# Reading a nanobody interface on Fdx4

The target is Fdx4, a protein from Desulfobacterales, possibly represented here by a single domain. The site combines loops and short helices, with hydrophobic side chains interspersed among acidic ones.

Target sequence: MSYTIKDECIGCEVCKRLCPVDAIYGEKETVQKIDDALCIDCGACGKICPKGAIYDNFGVQCEIVKRSKWDRPRFNLSQCTACLSCVEICPVQCILIPDIETVEKDRLYPYLDDNKICIGCGFCELKCPVEAITMIS

Starting nanobody (VHH): QVQLQESGGGLVQAGGSLRLSCAASGSSISSYRMGWYRQAPGKLRELVAAINTKGSTIYADSVKGRFTISRDNAKNTVYLQMNSLKAEDTAVYYCNAYRRADGLLDFYWGQGTQVTVSS

Computed backbone of the complex, before any changes:
């Protein structure tokens, strides 16, 4: 099951440009389609669609969310083991490892590079084995 | 693309030594931060040691003074010399390559090599 695009779509292609796995296809100004074999259920397309044309994997119409209100990870470093699962899972590669020269106390903790790159999918929170990541809007 | 192949693991008695190797192929490691991580059964993967492109190193407290990471860029290989081994060092050891260049993140794991320390 994946997200779907319905007839409210005007073909503006905002969702297509945002999709981290390039699952969205169609010509400009036509109803776009999602390739369900490629979709990872990140939800970004549903939050960005200005026409509410995107329905989630339960068939519920997604609502637009202002980009500044999208969730992003906050790291609780007291819990973090620096295992790097969050770096590995991020579909937009927005979680980085610091350079050795820039760290305090011999630790290479992951950090969020740029809030604008993050799509608020929450995969990093789900994969964290110690619950050191909380998605915050 | 970089492929990483670990070797040198095995069974060793406590107090012994092993040298792990991580041979890279597909691209030069000279521009990569390289690292060794380990995961024991039922435990979380943890940093053991890392070495950046300038040769600066960092070690987990539990291995300082016993383990040494090094790199040989000409052989495209990273090493972990493990001395004074303890039962708590028993784990699968993984090699990691990390680089950020031109807005792209290159991030690779090897398949791991088992180290078992018997008492």
């Amino acid at each position: 099951m994946s997200y779907t695009i319905k007839d409210e779509c005007i073909g503006c292609e905002v969702c297509k440009r945002l999709c981290p796995v390039d699952a969205i296809y169609g010509e400009k100004e036509t109803v776009q389609k999602i390739d369900d074999a490629l979709c990872i259920d990140c939800g970004a397309c549903g939050k960005i669609c200005p026409k509410g044309a995107i329905y989630d994997n339960f068939g519920v119409q997604c609502e637009i969310v202002k980009r500044s209100k999208w969730d992003r990870p906050r790291f609780n470093l007291s819990q973090c083991t620096a295992c790097l699962s969050c770096v590995e899972i991020c579909p937009v590669q927005c979680i980085l490892i610091p350079d050795i020269e820039t760290v305090e106390k011999d630790r290479l903790y992951p950090y969020l590079d740029d809030n604008k790159i993050c799509i608020g999918c929450g995969f990093c929170e789900l994969k964290c084995p110690v619950e050191a990541i909380t998605m915050i809007s | 693309q970089v492929q990483l192949q670990e070797s040198g693991g095995g069974l060793v008695q406590a107090g012994g030594s092993l040298r792990l190797s991580c041979a890279a192929s597909g691209s030069s490691i000279s521009s990569y931060r390289m690292g060794w991580y380990r995961q024991a059964p039922g435990k979380l993967r943890e940093l053991v040691a890392a070495i950046n492109t300038k040769g600066s190193t960092i070690y987990a407290d539990s291995v300082k003074g016993r383990f040494t990471i090094s790199r040989d860029n000409a052989k495209n290989t990273v090493y972990l010399q493990m001395n004074s081994l303890k039962a708590e060092d028993t784990a699968v050891y993984y090699c990691n390559a990390y680089r950020r260049a031109d807005g792209l993140l290159d991030f690779y794991w090897g398949q791991g090599t088992q180290v078992t320390v018997s008492s």

Residues are numbered sequentially along each chain, not by an antibody scheme. All structures and binding effects here are predicted rather than measured. Every substitution is in the nanobody, and each mutant is compared with the baseline, the best design so far.

## 1. Ser56→Arg, Ile58→Thr and Arg100→Lys

In CDR2, Ser56 hydrogen-bonds to target Glu101, and Ile58 rests against target Ile100, Asp106, Arg107 and Leu108. CDR3's Arg100 contacts target Leu96 and forms a salt bridge with Asp113. What follows from replacing all three?

Computed binding goes down sharply. Lys100 keeps both contacts, but Arg56 loses the hydrogen bond and Thr58 retains only target Ile100 and Leu108. The CDR2 changes are therefore the likelier cause.

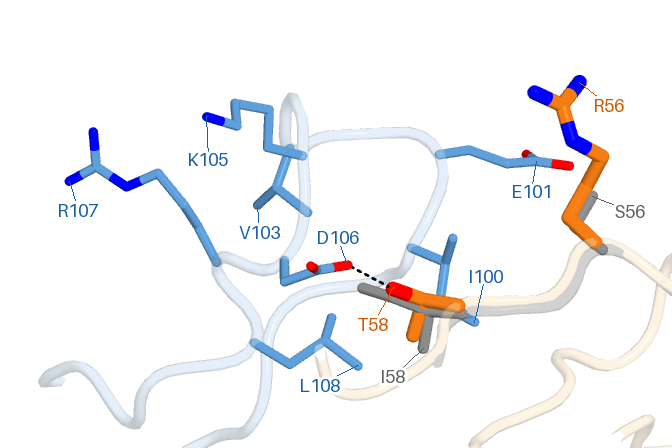
Ile58→Thr and Ser56→Arg near target Ile100, Glu101 and Leu108, with old side chains gray, new ones orange and target residues blue. Throughout, dashed lines are the polar contacts of just the one model drawn; the text follows the consensus of the predictions, so the two can differ.

## 2. Gly103→Arg

Gly103 in CDR3 has no steady target contact. What does a long, charged side chain do here?

Computed binding is essentially unchanged, and the baseline stays. Arg103 only grazes target Gln93, apparently adding little.

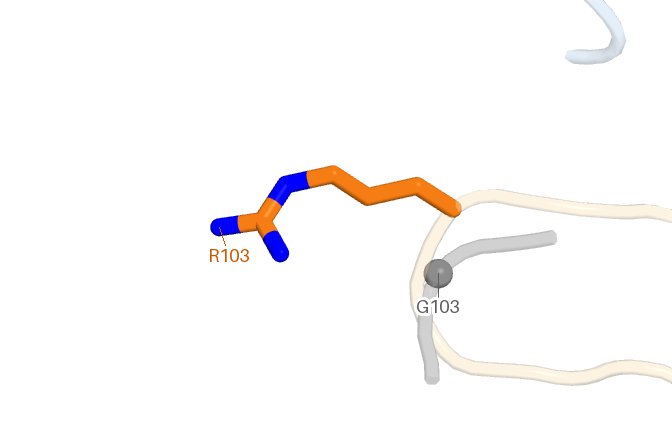
Gly103→Arg, with no target residue near enough to draw.

## 3. Arg33→Gly and Arg100→His

CDR1's Arg33 lies against target Ile97, while Arg100 engages target Leu96 and Asp113. How does a mutant without these arginines fare?

Computed binding goes down. Gly33 loses contact, and His100 trades the salt bridge for a hydrogen bond to the target's Ile97 backbone. The nanobody's Ser56 and Tyr98 also lose hydrogen bonds, suggesting a wider disturbance.

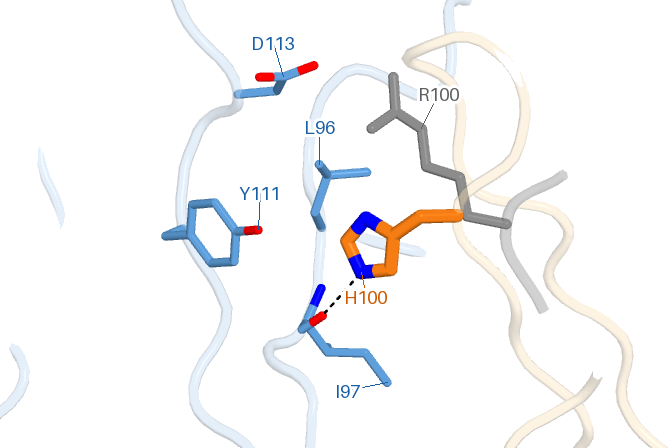
Arg100→His beside target Leu96, Ile97 and Asp113.

## 4. Ala50→Leu, Ile58→Leu and Tyr98→His

CDR2's Ala50 brushes target Ile100 and Leu108, which Ile58 also contacts. CDR3's Tyr98 packs against target Ile97 and hydrogen-bonds to its backbone. What happens when these are reshaped?

Computed binding drops steeply. No reliable binding arrangement emerges, so the cause cannot be assigned to one substitution.

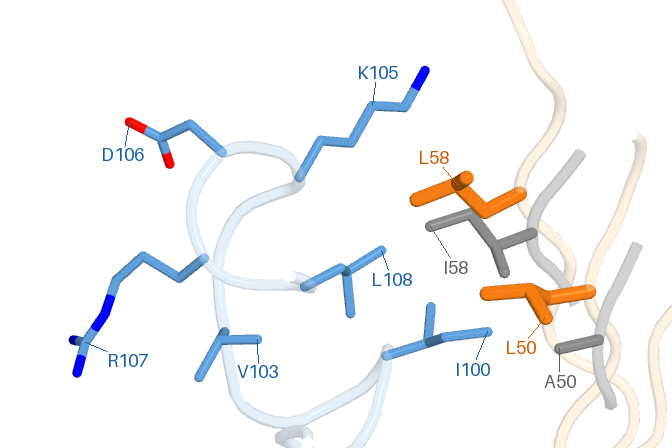
Ile58→Leu and Ala50→Leu near target Ile100 and Leu108.

## 5. Ser56→Arg, Ile58→Thr and Arg99→Leu

Ser56 bonds to target Glu101 and Ile58 covers the Ile100–Leu108 patch, while CDR3's Arg99 has no lasting contact. How does this combination compare?

Again, computed binding goes far down, and the complex cannot be modelled confidently. The CDR2 pair shared with mutant 1 is the natural suspect, though neither member is isolated.

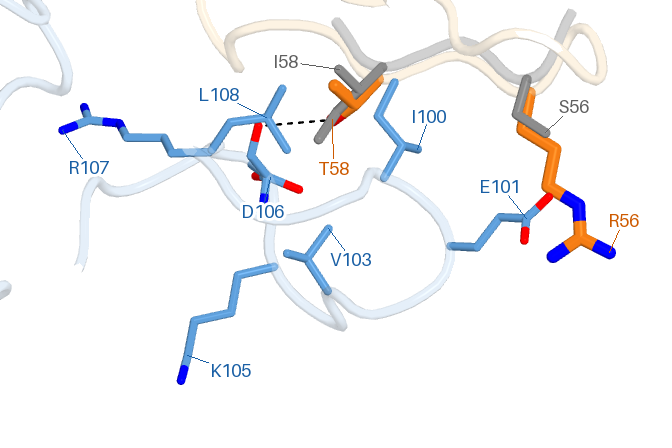
Ile58→Thr and Ser56→Arg near target Ile100, Glu101 and Asp106.

## 6. Arg33→Lys, Tyr59→Asn and Tyr98→Trp

Arg33 and Tyr98 both contact target Ile97, and CDR2's Tyr59 skims target Asp106. What is the effect of changing them together?

Computed binding falls a long way, with no dependable placement on the target. Tryptophan is bulkier than tyrosine and lacks its hydroxyl, but the other substitutions could also be responsible.

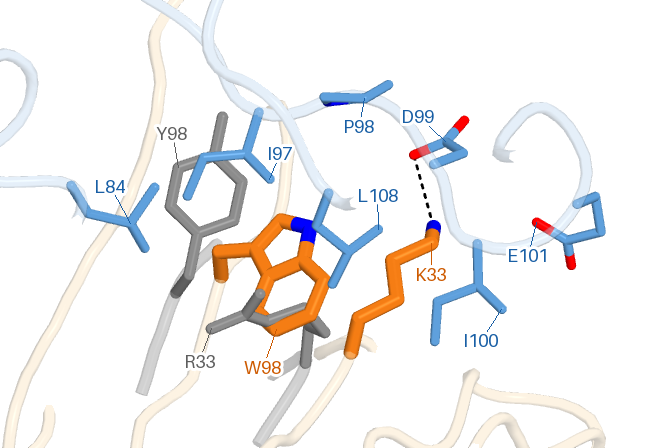
Tyr98→Trp and Arg33→Lys near target Leu84, Ile97 and Ile100.

## 7. Asp106→Tyr and Phe107→Met

In CDR3, the nanobody's Asp106 makes no steady contact, while Phe107 sits against target Leu84, Val87 and Glu88. Which way does computed binding move?

It goes up, and both substitutions enter the baseline. Tyr106 stays off the target, Met107 contacts target Val87 and Glu88, and framework Trp109 gains packing against Glu88. Flexible methionine may fit this helix better, or removing a negative charge may help near an acidic surface.

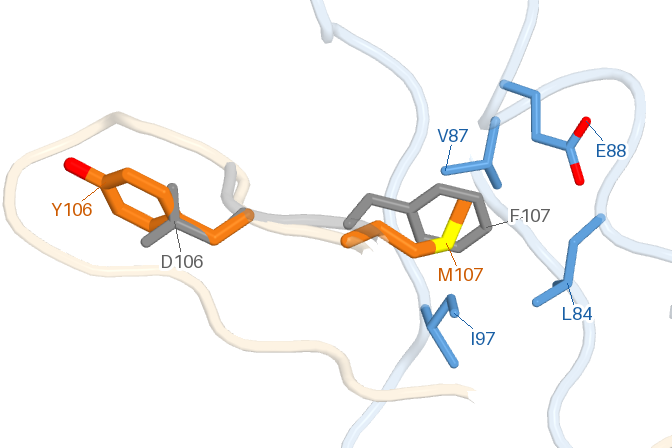
Phe107→Met and Asp106→Tyr near target Leu84, Val87 and Glu88.

## 8. Tyr98→His

Tyr98 offers target Ile97 both packing and a backbone hydrogen bond. How does a smaller ring compare?

This substitution alone sends computed binding far down and leaves the docking uncertain. Histidine may be too short to reproduce tyrosine's contacts.

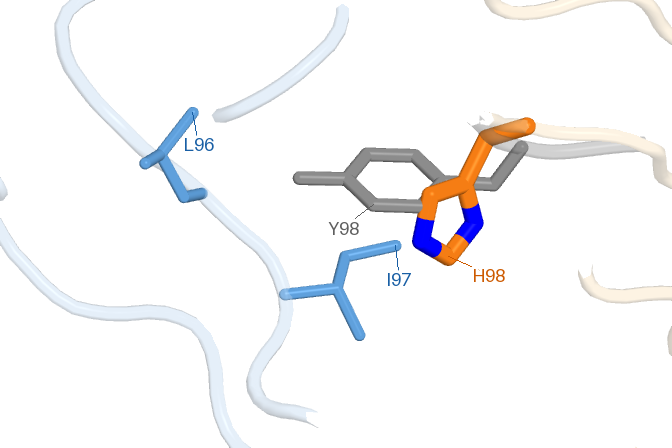
Tyr98→His, overlaid on the baseline pose, beside target Leu96 and Ile97.

## 9. Arg100→Glu and Met107→Ala

Arg100 contacts target Leu96 and pairs with Asp113, while Met107 covers target Val87 and Glu88. What do a charge reversal and a truncation bring?

Computed binding goes down heavily, and no convincing complex forms in the model. Glutamate could repel target Asp113, and alanine could leave a gap against the helix.

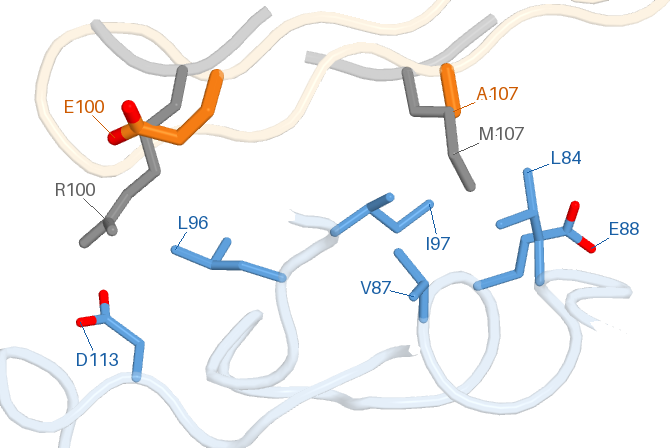
Arg100→Glu and Met107→Ala near target Val87, Glu88, Leu96 and Asp113.

## 10. Arg100→Lys, Leu104→Arg and Leu105→Asn

Arg100 engages target Leu96 and Asp113. Further along CDR3, Leu104 grazes target Gln93, while Leu105 bonds to Gln93 through its backbone and packs against Gln93 and Leu96. How does a more polar loop fare?

Computed binding goes up, and all three substitutions are carried forward. Lys100 keeps target Leu96 and exchanges the salt bridge for a hydrogen bond to Tyr111. Arg104 bonds to the target's Val92 backbone and lies against Ile117, while Asn105 bonds to the backbone of Gln93 and Ile95. Satisfying these backbone groups plausibly outweighs the lost contacts, including framework Lys64's salt bridge to target Asp106.

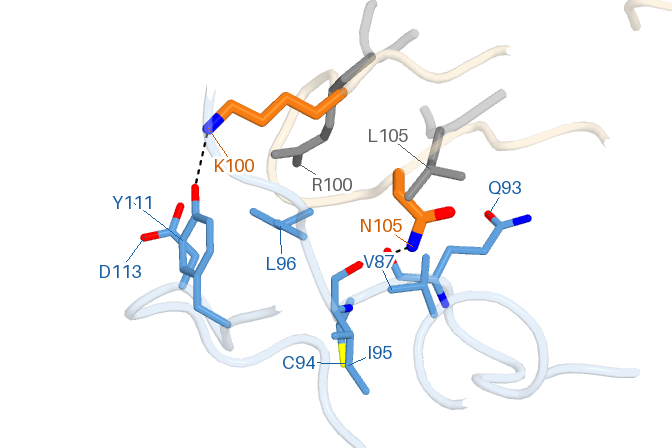
Leu105→Asn and Arg100→Lys near target Gln93, Ile95, Leu96 and Tyr111.

## 11. Ile58→Asn

Ile58 now contacts target Ile100 and Asp106. What does an amide do in its place?

Computed binding goes down markedly. Asn58 sits against target Ile100 and Leu108, where a polar group is probably unwelcome. Lys100 and Arg104 also lose their hydrogen bonds, although Lys100 gains a salt bridge to target Asp113.

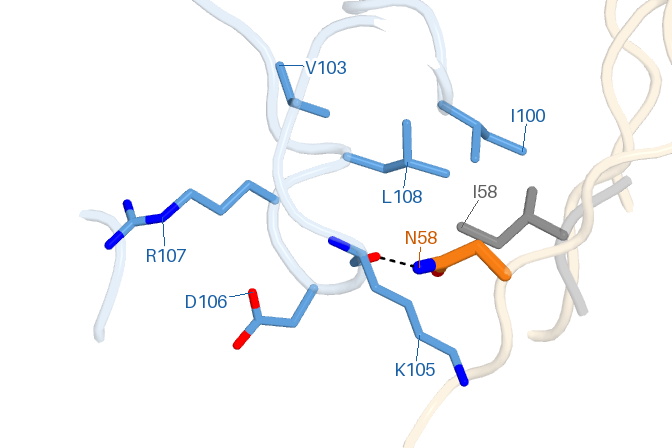
Ile58→Asn among target Ile100, Asp106 and Leu108.

## 12. Ile58→Ala, Tyr98→Arg and Tyr106→Ile

Ile58 contacts target Ile100 and Asp106, Tyr98 engages target Leu96 and Ile97, and Tyr106 has no steady partner. What is the net effect?

Computed binding holds about level, so the baseline remains. Nonpolar Ala58 keeps both contacts, and Ile106 skims target Gln93. Arg98 packs against target Ile97 without the backbone hydrogen bond, which Arg33 now supplies. That handover may compensate, as may new bonds from Tyr59 and Lys64 to target Asp106.

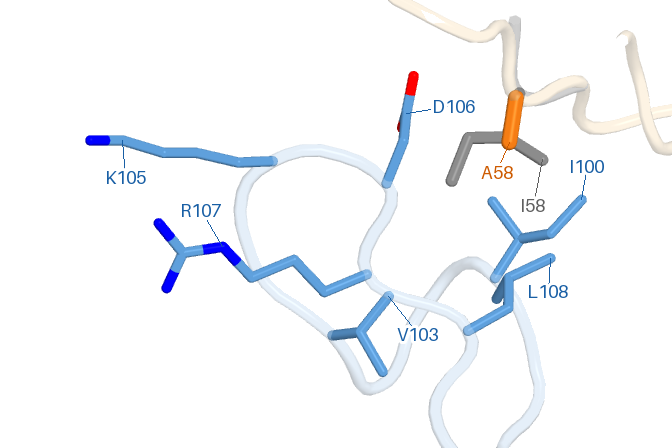
Ile58→Ala among target Ile100, Asp106 and Leu108.

## 13. Ile51→Thr and Tyr106→Phe

CDR2's Ile51 only brushes target Ile100, and Tyr106 stays off the target. What comes of changing them?

Computed binding goes down. Neither position changes its contacts, and Ser56 gains one with target Ile100, so the contacts do not explain the loss.

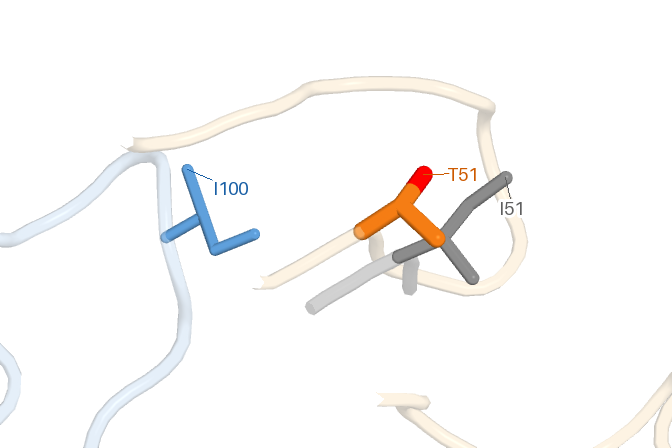
Ile51→Thr near target Ile100.

## 14. Tyr98→Leu

Tyr98 packs against target Leu96 and Ile97 and bonds to the Ile97 backbone. How does a purely hydrophobic replacement do?

There is a large fall in computed binding. Leu98 keeps only the Ile97 packing, and Arg104 loses target Val92 and Ile117. Lys100 picks up a bond to the Ile97 backbone, so that bond alone seems insufficient; the overall seating of CDR3 probably matters too.

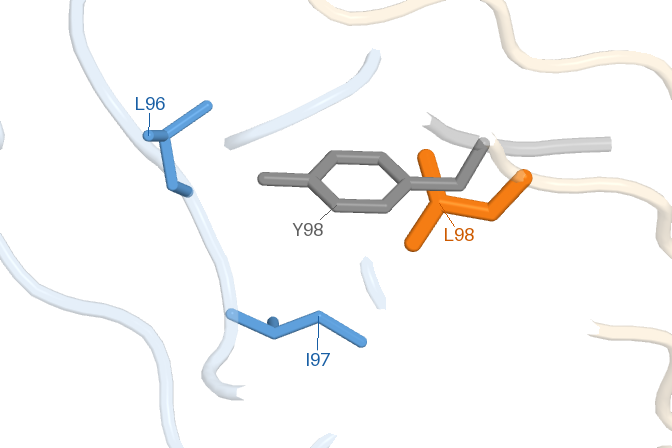
Tyr98→Leu beside target Leu96 and Ile97.

## 15. Asn52→Asp

CDR2's Asn52 hydrogen-bonds to target Asp99 and Glu101 and contacts Ile100. What happens when it becomes acidic?

Computed binding goes up, and Asp52 joins the baseline. Its own contacts do not explain this, since it loses those bonds and sits near the like-charged target Glu101. Arg33 shifts from target Leu108 to Ile100 and Asn105 gains Val87, so the benefit may be indirect.

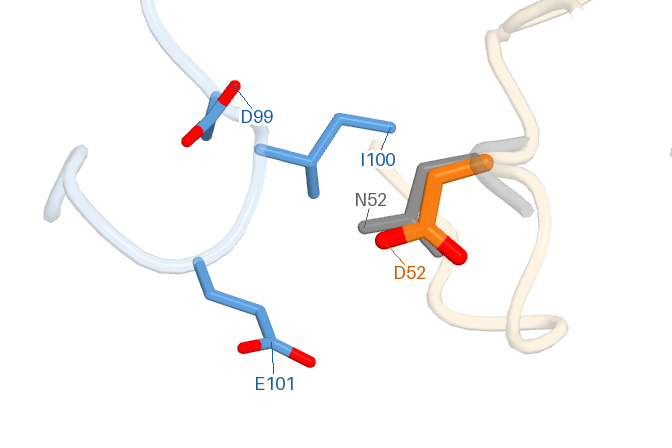
Asn52→Asp beside target Asp99, Ile100 and Glu101.

## 16. Ile51→Val, Gly103→Lys and Asn105→His

Ile51 grazes target Ile100, and Gly103 now skims target Gln93, Cys94, Leu96 and Ile117. Asn105 contacts target Val87 and bonds to the Gln93 and Ile95 backbone. How does this mutant compare?

Computed binding goes down sharply. Val51 still grazes target Ile100, and Lys103 gains a salt bridge to target Asp114 and packing against Ile117. His105 packs against the target but makes none of asparagine's hydrogen bonds, the likeliest reason for the loss.

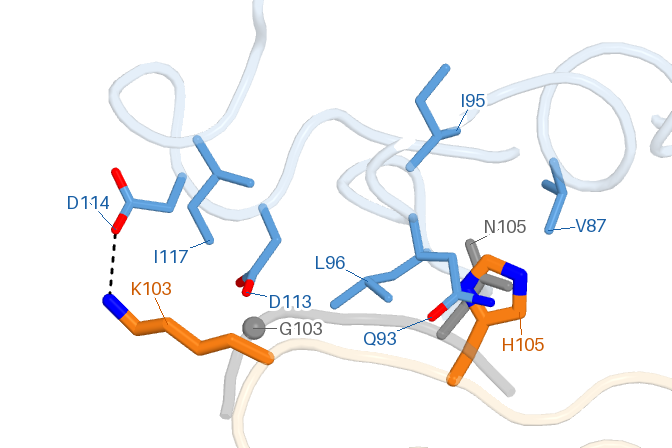
Asn105→His and Gly103→Lys near target Gln93, Ile95, Asp114 and Ile117.

## What Fdx4 wants from a binder

The best design is mutant 15, carrying Asn52→Asp, Arg100→Lys, Leu104→Arg, Leu105→Asn, Asp106→Tyr and Phe107→Met. Its computed binding is far above the start's, and its interface is confidently predicted.

Final sequence: QVQLQESGGGLVQAGGSLRLSCAASGSSISSYRMGWYRQAPGKLRELVAAIDTKGSTIYADSVKGRFTISRDNAKNTVYLQMNSLKAEDTAVYYCNAYRKADGRNYMYWGQGTQVTVSS

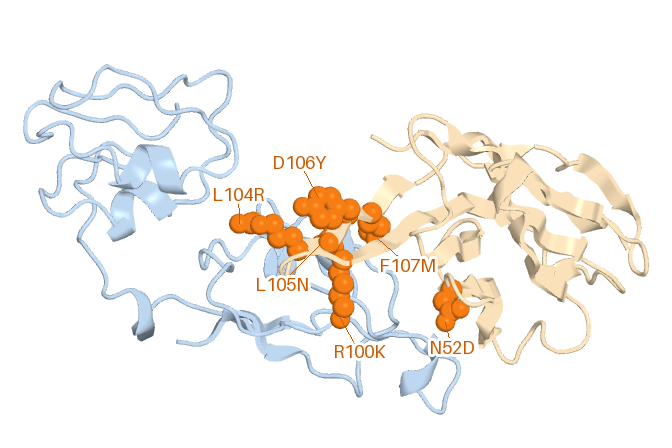
The final complex, with the target pale blue, the nanobody pale orange and substituted side chains as orange spheres.

The predictions favor a CDR3 that hydrogen-bonds to the target's backbone: Arg104 to Val92, Asn105 to Gln93 and Ile95, and Tyr98 to Ile97. They also favor a positive side chain at nanobody position 100, nonpolar ones at 58 and 107, and Asp52, for reasons that remain unclear. Ser56 bonds to target Glu101, while framework Tyr37, Arg45 and Trp109, never varied, hold the Leu84–Glu88 region.

The predictions disfavor histidine or leucine at nanobody position 98 and asparagine at 58. On weaker evidence from combined substitutions, they also argue against Arg56 with Thr58, Glu100 with Ala107, and giving up Asn105's hydrogen bonds.